# Shaping a minibinder against a lactococcin 972 family bacteriocin

The target is a lactococcin 972 family bacteriocin from Cellulomonas, possibly one domain of it: MHSRRTITTLTLSAALALGGLTAATPAQAYDYLHDGVRIRSEPYTYAGVVGAGYPGQGAERLGLRQGSTYSYSNQWGTGTSSLWARNRNLVTGAVGWSGSFLIS

The starting binder has 85 residues: MEEAVEALFEMVKKPKSSQVRPEAIVFARFYSEEELREILRRFYDKVKREGLSEEDISKLRIALAVLWAKLGGGEERKLFEDILQ

Predicted complex (target, then binder):
Amino acid sequence: MHSRRTITTLTLSAALALGGLTAATPAQAYDYLHDGVRIRSEPYTYAGVVGAGYPGQGAERLGLRQGSTYSYSNQWGTGTSSLWARNRNLVTGAVGWSGSFLIS
Amino acid sequence: MEEAVEALFEMVKKPKSSQVRPEAIVFARFYSEEELREILRRFYDKVKREGLSEEDISKLRIALAVLWAKLGGGEERKLFEDILQ
């Protein structure tokens, strides 16, 4: 039971899925932190929704941009941010933008 | 790579100072060490061409502290000495 800093991001996402999707030192798989994390066409809260992410599905990292401000409350803490991540849902294939702090 | 350099430039301009450190941590986690070195070199060239305000520079100090901790004292620290003076 290491409380290694990276293990906490992996524990609920099933290690097998991470092992299949990543090759990094301890695989730093991204995942959605809430049910129904919106995946949007642009990094703005008013942009059209092109998909959704759920914990355990996995998210591939593709890029970062600043966009509109959103709030979050999860293992990152509670706050606001304008940092967005372009991501691909590894189960559904949807690609788009989600608030970066809504993904691990 | 161009997208990553733009993202770093936006990070020193758009968020409030209190938001920069957590965003820099995400940025540092997102890119490999090799990518971060290249991003920082290109970012330096962009800053030399375009300049930064004093507010932007204060946020850059916060971001660079995070990025340099990951890079473990690479040559990239020296690049920014003239900008951070």

The site centers on the target's strand from Arg61 to Gln66, together with Trp76, Thr80, Ser81, Leu83 and the helical Phe101. The binder presents mainly helix 2, with helix 1 alongside. All structures and outcomes here are computational predictions, not measured results. Each variant is compared with the baseline, the best design so far.

## 1. V26T

The binder's Val26, in helix 2, nestles against the target's Leu64, Trp76, Leu83 and Phe101. What happens when V26T swaps a methyl for a hydroxyl?

The modelled interface deteriorates sharply. Thr26 keeps Leu83 and Phe101 but loses Leu64 and Trp76, and the binder's Phe30 lets go of Leu62. New hydrogen bonds from binder Ala7 and Lys14 to Gln66 do not compensate. A hydroxyl probably costs too much to bury among these nonpolar side chains.

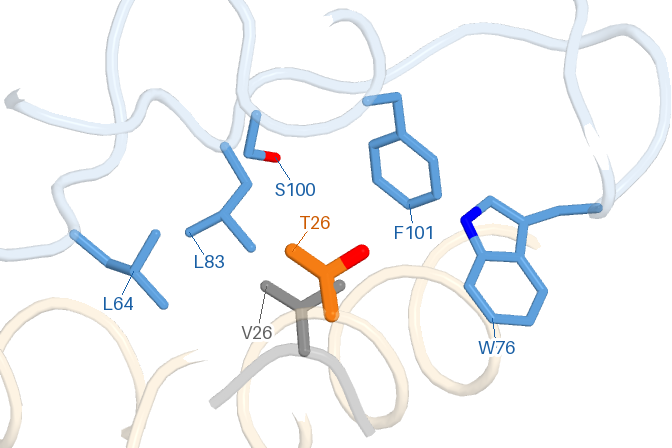
V26T near target Leu64, Trp76, Leu83 and Phe101, with the old side chain gray, the new one orange and target residues blue. The close-ups each come from a single predicted structure, whose polar contacts are dashed; only those that persist from model to model count as bonds in the text.

## 2. E3K, P15V, F27L

The binder's Glu3, in helix 1, grazes the target's Leu64, Arg65 and Trp97. Its loop residue Pro15 brushes Gln66, and Phe27 in helix 2 brushes Leu64. How do E3K, P15V and F27L fare together?

They rank far lower, with no reliable placement of the binder. Lysine may repel Arg65, but such light contacts cannot explain the whole result.

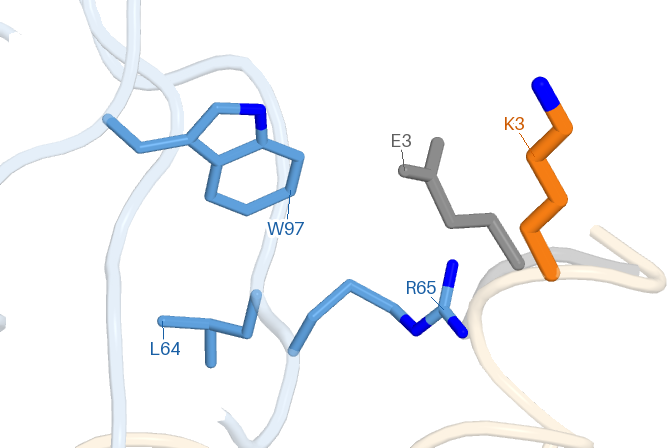
E3K overlaid on the baseline pose, near target Leu64, Arg65 and Trp97.

## 3. E3R, M11W, Q19H

Binder Gln19, in helix 2, hydrogen-bonds to the target's Thr80, including its backbone. In helix 1, Met11 skims Gln66 and Glu3 lies near Arg65. What follows from E3R, M11W and Q19H?

A large predicted loss follows, and the pose is uncertain. Positive charge near Arg65 and a bulky tryptophan are possible causes, though neither is isolated.

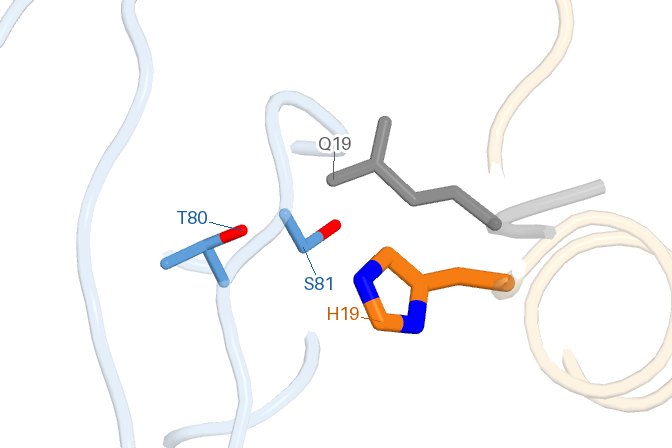
Q19H overlaid on the baseline pose, beside target Thr80 and Ser81.

## 4. E6V, E10F, Y31L

In binder helix 1, Glu6 has no lasting partner and Glu10 rests on the target's Gln66. Tyr31, in a binder loop, grazes Leu64. How does the site receive the nonpolar edits E6V, E10F and Y31L?

The calculation strongly disfavors them and finds no dependable pose. Phenylalanine may be a poor neighbor for the polar Gln66.

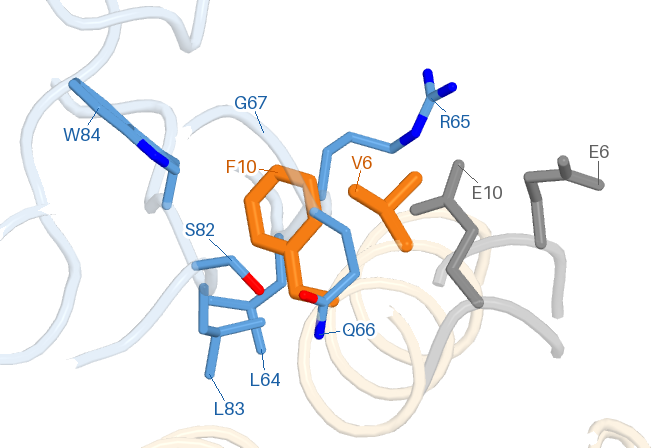
E10F and E6V overlaid on the baseline pose, near target Arg65, Gln66 and Ser82.

## 5. K14L, R29N, F30E

Binder Phe30, in helix 2, lies along the target's Arg61, Leu62, Gly63 and Leu64. Its neighbor Arg29 skims Tyr30, Trp76 and Ser104, while loop residue Lys14 brushes Gln66. What do K14L, R29N and F30E do?

The variant ranks much lower and cannot be placed with confidence. Glycine leaves room for a flat ring to lie against the strand, and glutamate is probably a poor substitute despite the nearby Arg61.

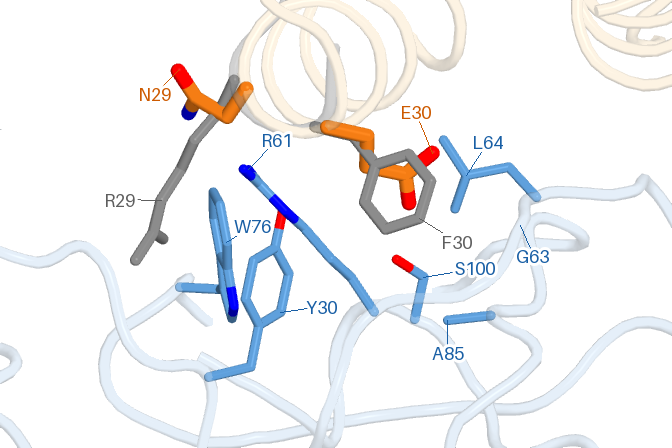
F30E and R29N overlaid on the baseline pose, near target Tyr30, Arg61, Gly63 and Leu64.

## 6. E3I, E6M, E10D

Along binder helix 1, Glu3 is near the target's Arg65, Glu6 is unpartnered and Glu10 meets Gln66. Where do E3I, E6M and E10D lead?

They bring a steep predicted loss and an unresolved pose. Aspartate has a shorter reach and forms helices less readily than glutamate, which may contribute.

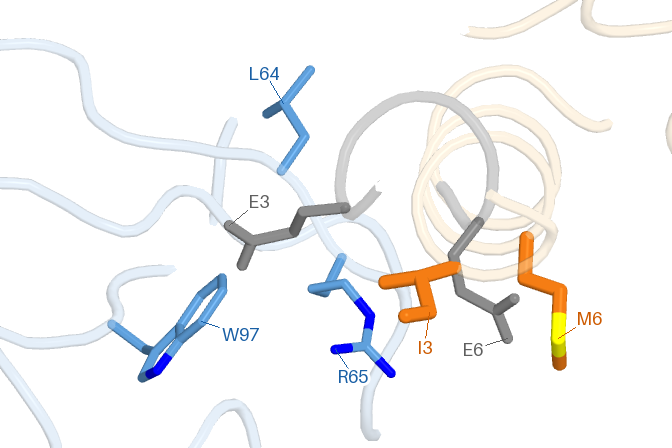
E3I and E6M overlaid on the baseline pose, near target Leu64, Arg65 and Trp97.

## 7. M11P, P22G, E23H

In binder helix 2, Pro22 touches the target's Phe101, and Glu23 hydrogen-bonds to Gln66 and Ser81 while leaning on Leu83 and Phe101. Met11 grazes Gln66. What is the effect of M11P, P22G and E23H?

The modelled interface deteriorates. His23 retains the nonpolar contacts but not the hydrogen bonds, Gly22 only skims Trp76 and Phe101, and Pro11 has no stable partner. Binder Glu3 gains a salt bridge to Arg65 and Tyr31 settles on Leu64, apparently too little to offset those losses.

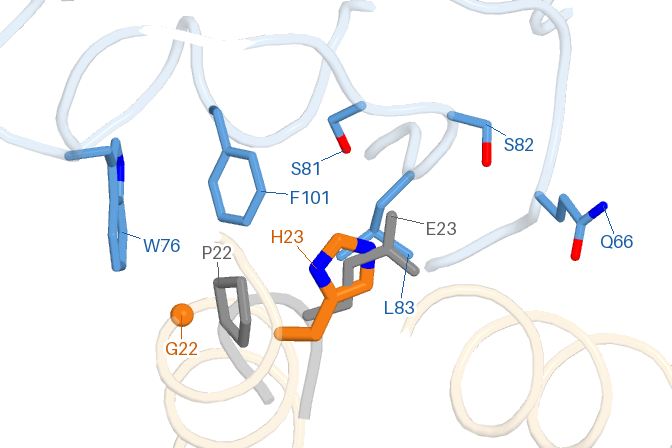
E23H and P22G near target Gln66, Ser81, Leu83 and Phe101.

## 8. E10D, M11L, E23R

Binder residues Glu10, Met11 and Glu23 all approach the target's Gln66, with Glu23 also bonded to Ser81. How does the calculation judge E10D, M11L and E23R?

They are heavily disfavored, and no trustworthy pose emerges. Arginine's side chain donates hydrogen bonds where glutamate accepts them, so it probably cannot take over Glu23's role.

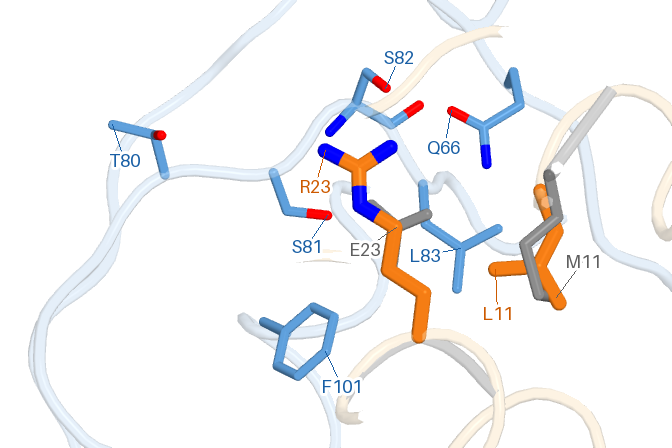
E23R and M11L overlaid on the baseline pose, near target Gln66, Ser81 and Leu83.

## 9. P22L

Binder Pro22 sits within helix 2, against the target's Phe101. What does P22L do alone?

The modelled interface improves, and P22L enters the baseline. Leu22 still meets Phe101. Elsewhere on the binder, the Ala7 backbone gains a hydrogen bond to Gln66, and Lys14 bonds to Gln66 and Ser82. Leucine restores the backbone NH that proline lacks, plausibly steadying the helix while keeping a nonpolar surface against the ring.

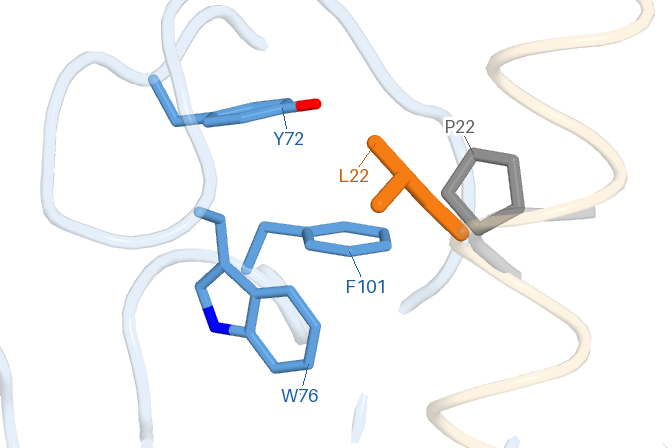
P22L near target Tyr72, Trp76 and Phe101.

## 10. E23M, I25L, F27L

Binder Glu23 still bonds to the target's Gln66 and Ser81. Further along helix 2, Ile25 now presses on Trp76 and Phe27 on Leu64. What comes of E23M, I25L and F27L?

This variant ranks far below the baseline, with its pose in doubt. Methionine cannot reproduce the carboxylate's hydrogen bonds, and the leucines may fit their partners less closely.

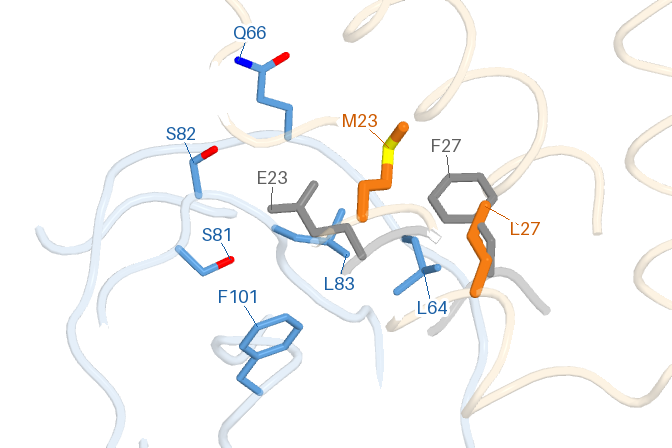
E23M and F27L near target Leu64, Gln66, Ser81 and Leu83.

## 11. E3K, A7K, F30L

In binder helix 1, Glu3 and Ala7 lie against the target's Arg65, and the Ala7 backbone bonds to Gln66. Phe30 covers Arg61, Gly63 and Leu64. How do E3K, A7K and F30L compare?

The predicted loss is large, and the binder's position is unclear. The lysines could repel or crowd Arg65, while leucine lacks the flat face of Phe30.

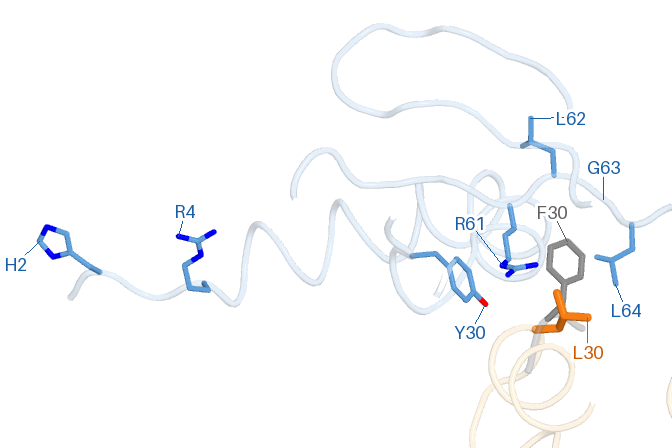
F30L near target Arg61, Leu62, Gly63 and Leu64.

## 12. Q19M, F43L, S53N

Binder Gln19 now only brushes the target's Tyr72, Thr80, Ser81 and Phe101. Phe43 in helix 3 and Ser53 in a loop make no lasting target contact. What do Q19M, F43L and S53N bring?

They bring a predicted gain, and all are carried forward. Met19 just grazes Thr80 and Ser81, Leu43 and Asn53 remain unpartnered, and binder Arg29 loses a hydrogen bond to the Ser104 backbone. These contacts do not explain the gain.

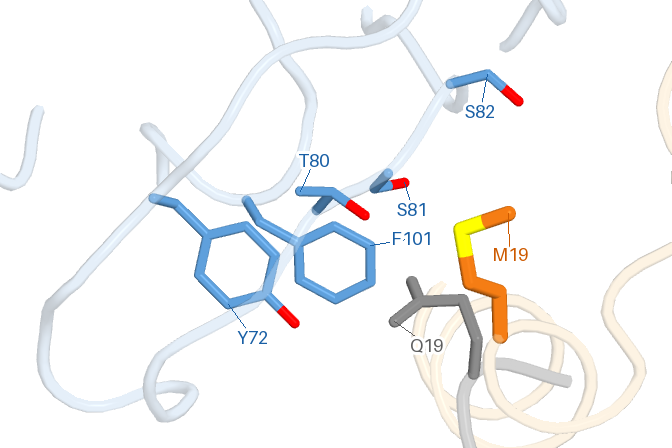
Q19M near target Tyr72, Thr80, Ser81 and Phe101.

## 13. E3Y, V12I, D56E

Binder Glu3 rests on the target's Arg65, while Val12 in helix 1 and Asp56 in helix 4 have no steady target partner. Where do E3Y, V12I and D56E rank?

They rank higher and join the baseline. Tyr3 stays against Arg65, and Ile12 and Glu56 remain out of steady contact. Binder Phe30 extends to Ala85, and Tyr31 hydrogen-bonds to the Leu64 backbone. An aromatic ring can pair well with arginine's positive charge, although the tyrosine's contribution is not isolated.

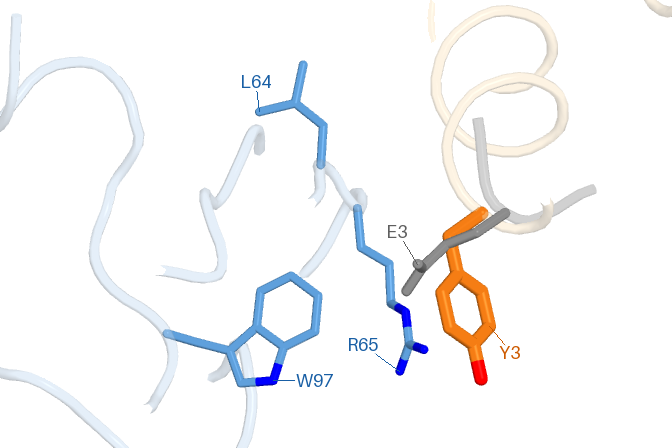
E3Y near target Leu64, Arg65 and Trp97.

## 14. Y3K, R29P, F30Q

Binder Tyr3 meets the target's Arg65, and Arg29 leans on Trp76 while its backbone bonds to Arg61. Phe30 now spans the target's Tyr30, Arg61 through Leu64, and Ala85. What happens with Y3K, R29P and F30Q?

The calculation strongly disfavors the variant and gives no secure pose. Losing the aromatic rings may be costly, and proline could distort helix 2.

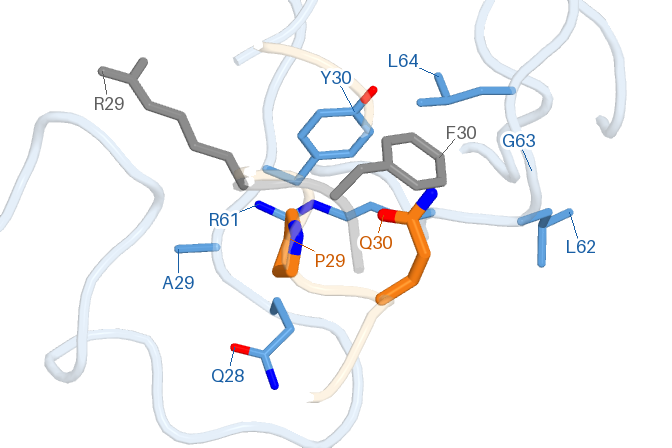
F30Q and R29P overlaid on the baseline pose, near target Tyr30, Arg61 and Leu64.

## 15. M19E, E23T, R29E

Binder Met19 now lies against the target's Tyr72 and Phe101, Glu23 bonds to Gln66 and Ser81, and Arg29 meets Arg61 and Trp76. How do M19E, E23T and R29E fare?

The modelled interface deteriorates greatly. Glu19 hydrogen-bonds to Tyr72 and Ser81 but leaves Phe101. Thr23 keeps only Leu83, and Glu29 merely brushes Ser3, Arg4 and Tyr30. Binder Phe27 loses Leu83, and Phe30 loses Tyr30 and Ala85. The new polar bonds seem insufficient to replace what is lost along helix 2.

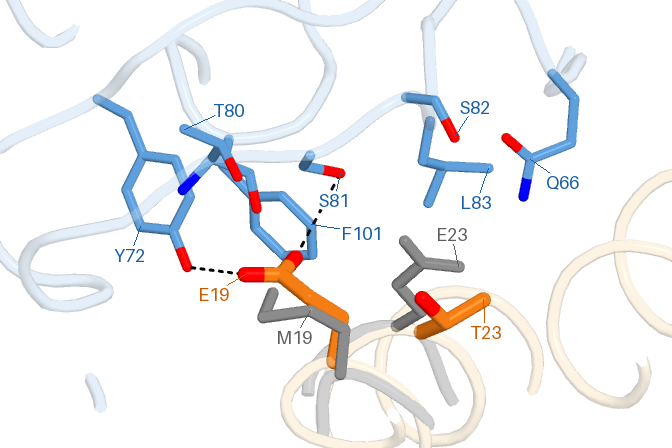
M19E and E23T near target Gln66, Tyr72, Ser81 and Phe101.

## 16. Y3E, M11K, R29E

Binder Tyr3 contacts the target's Arg65, Met11 grazes Gln66, and Arg29 engages Arg61 and Trp76. What results from Y3E, M11K and R29E?

The result is a large predicted loss without a reliable pose. Glu3 served in earlier baselines, so suspicion falls more on the other edits. Glutamate at 29 may suit Trp76's ring less well than arginine does.

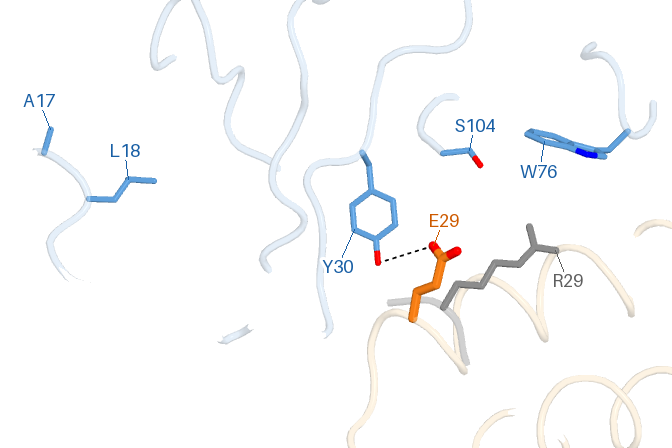
R29E near target Tyr30, Trp76 and Ser104.

## What this target wants

The best design is variant 13, carrying E3Y, V12I, Q19M, P22L, F43L, S53N and D56E: MEYAVEALFEMIKKPKSSMVRLEAIVFARFYSEEELREILRRLYDKVKREGLNEEEISKLRIALAVLWAKLGGGEERKLFEDILQ

It ranks far above the start, and its interface is predicted with confidence.

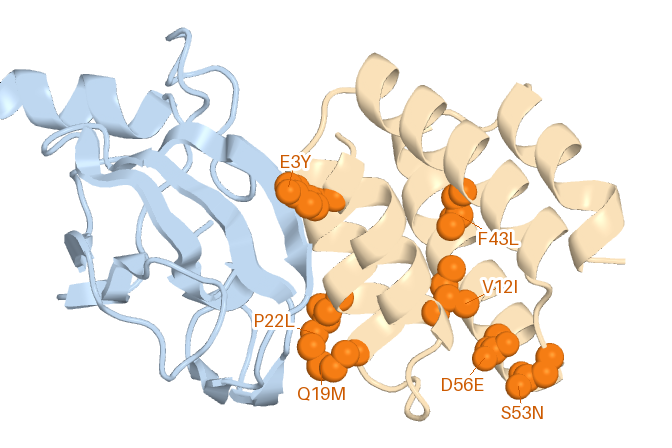
The final complex, with the target pale blue, the binder pale orange and side chains that differ from the start as orange spheres.

The predictions favor a largely nonpolar face on binder helix 2. The clearest evidence comes from single edits: valine over threonine at 26, amid the target's Leu64, Trp76, Leu83 and Phe101, and leucine over proline at 22, against Phe101.

Combined edits give less certain support to the rest. The favored binder has a flat aromatic ring at 30 over the target's strand, and a glutamate at 23 accepting hydrogen bonds from Gln66 and Ser81. Around them, its Met19 meets Tyr72 and Phe101, Ile25 and Arg29 meet Trp76, and Phe27 and Tyr31 meet Leu64. From helix 1, Tyr3 and the small Ala7 lie against Arg65, with Glu10 beside Gln66.

The calculations argue against polar groups at binder position 26, replacing Glu23 or Phe30, and positive charge facing the target's Arg65. Extra hydrogen bonds at the edges do not appear to make up for a weakened center.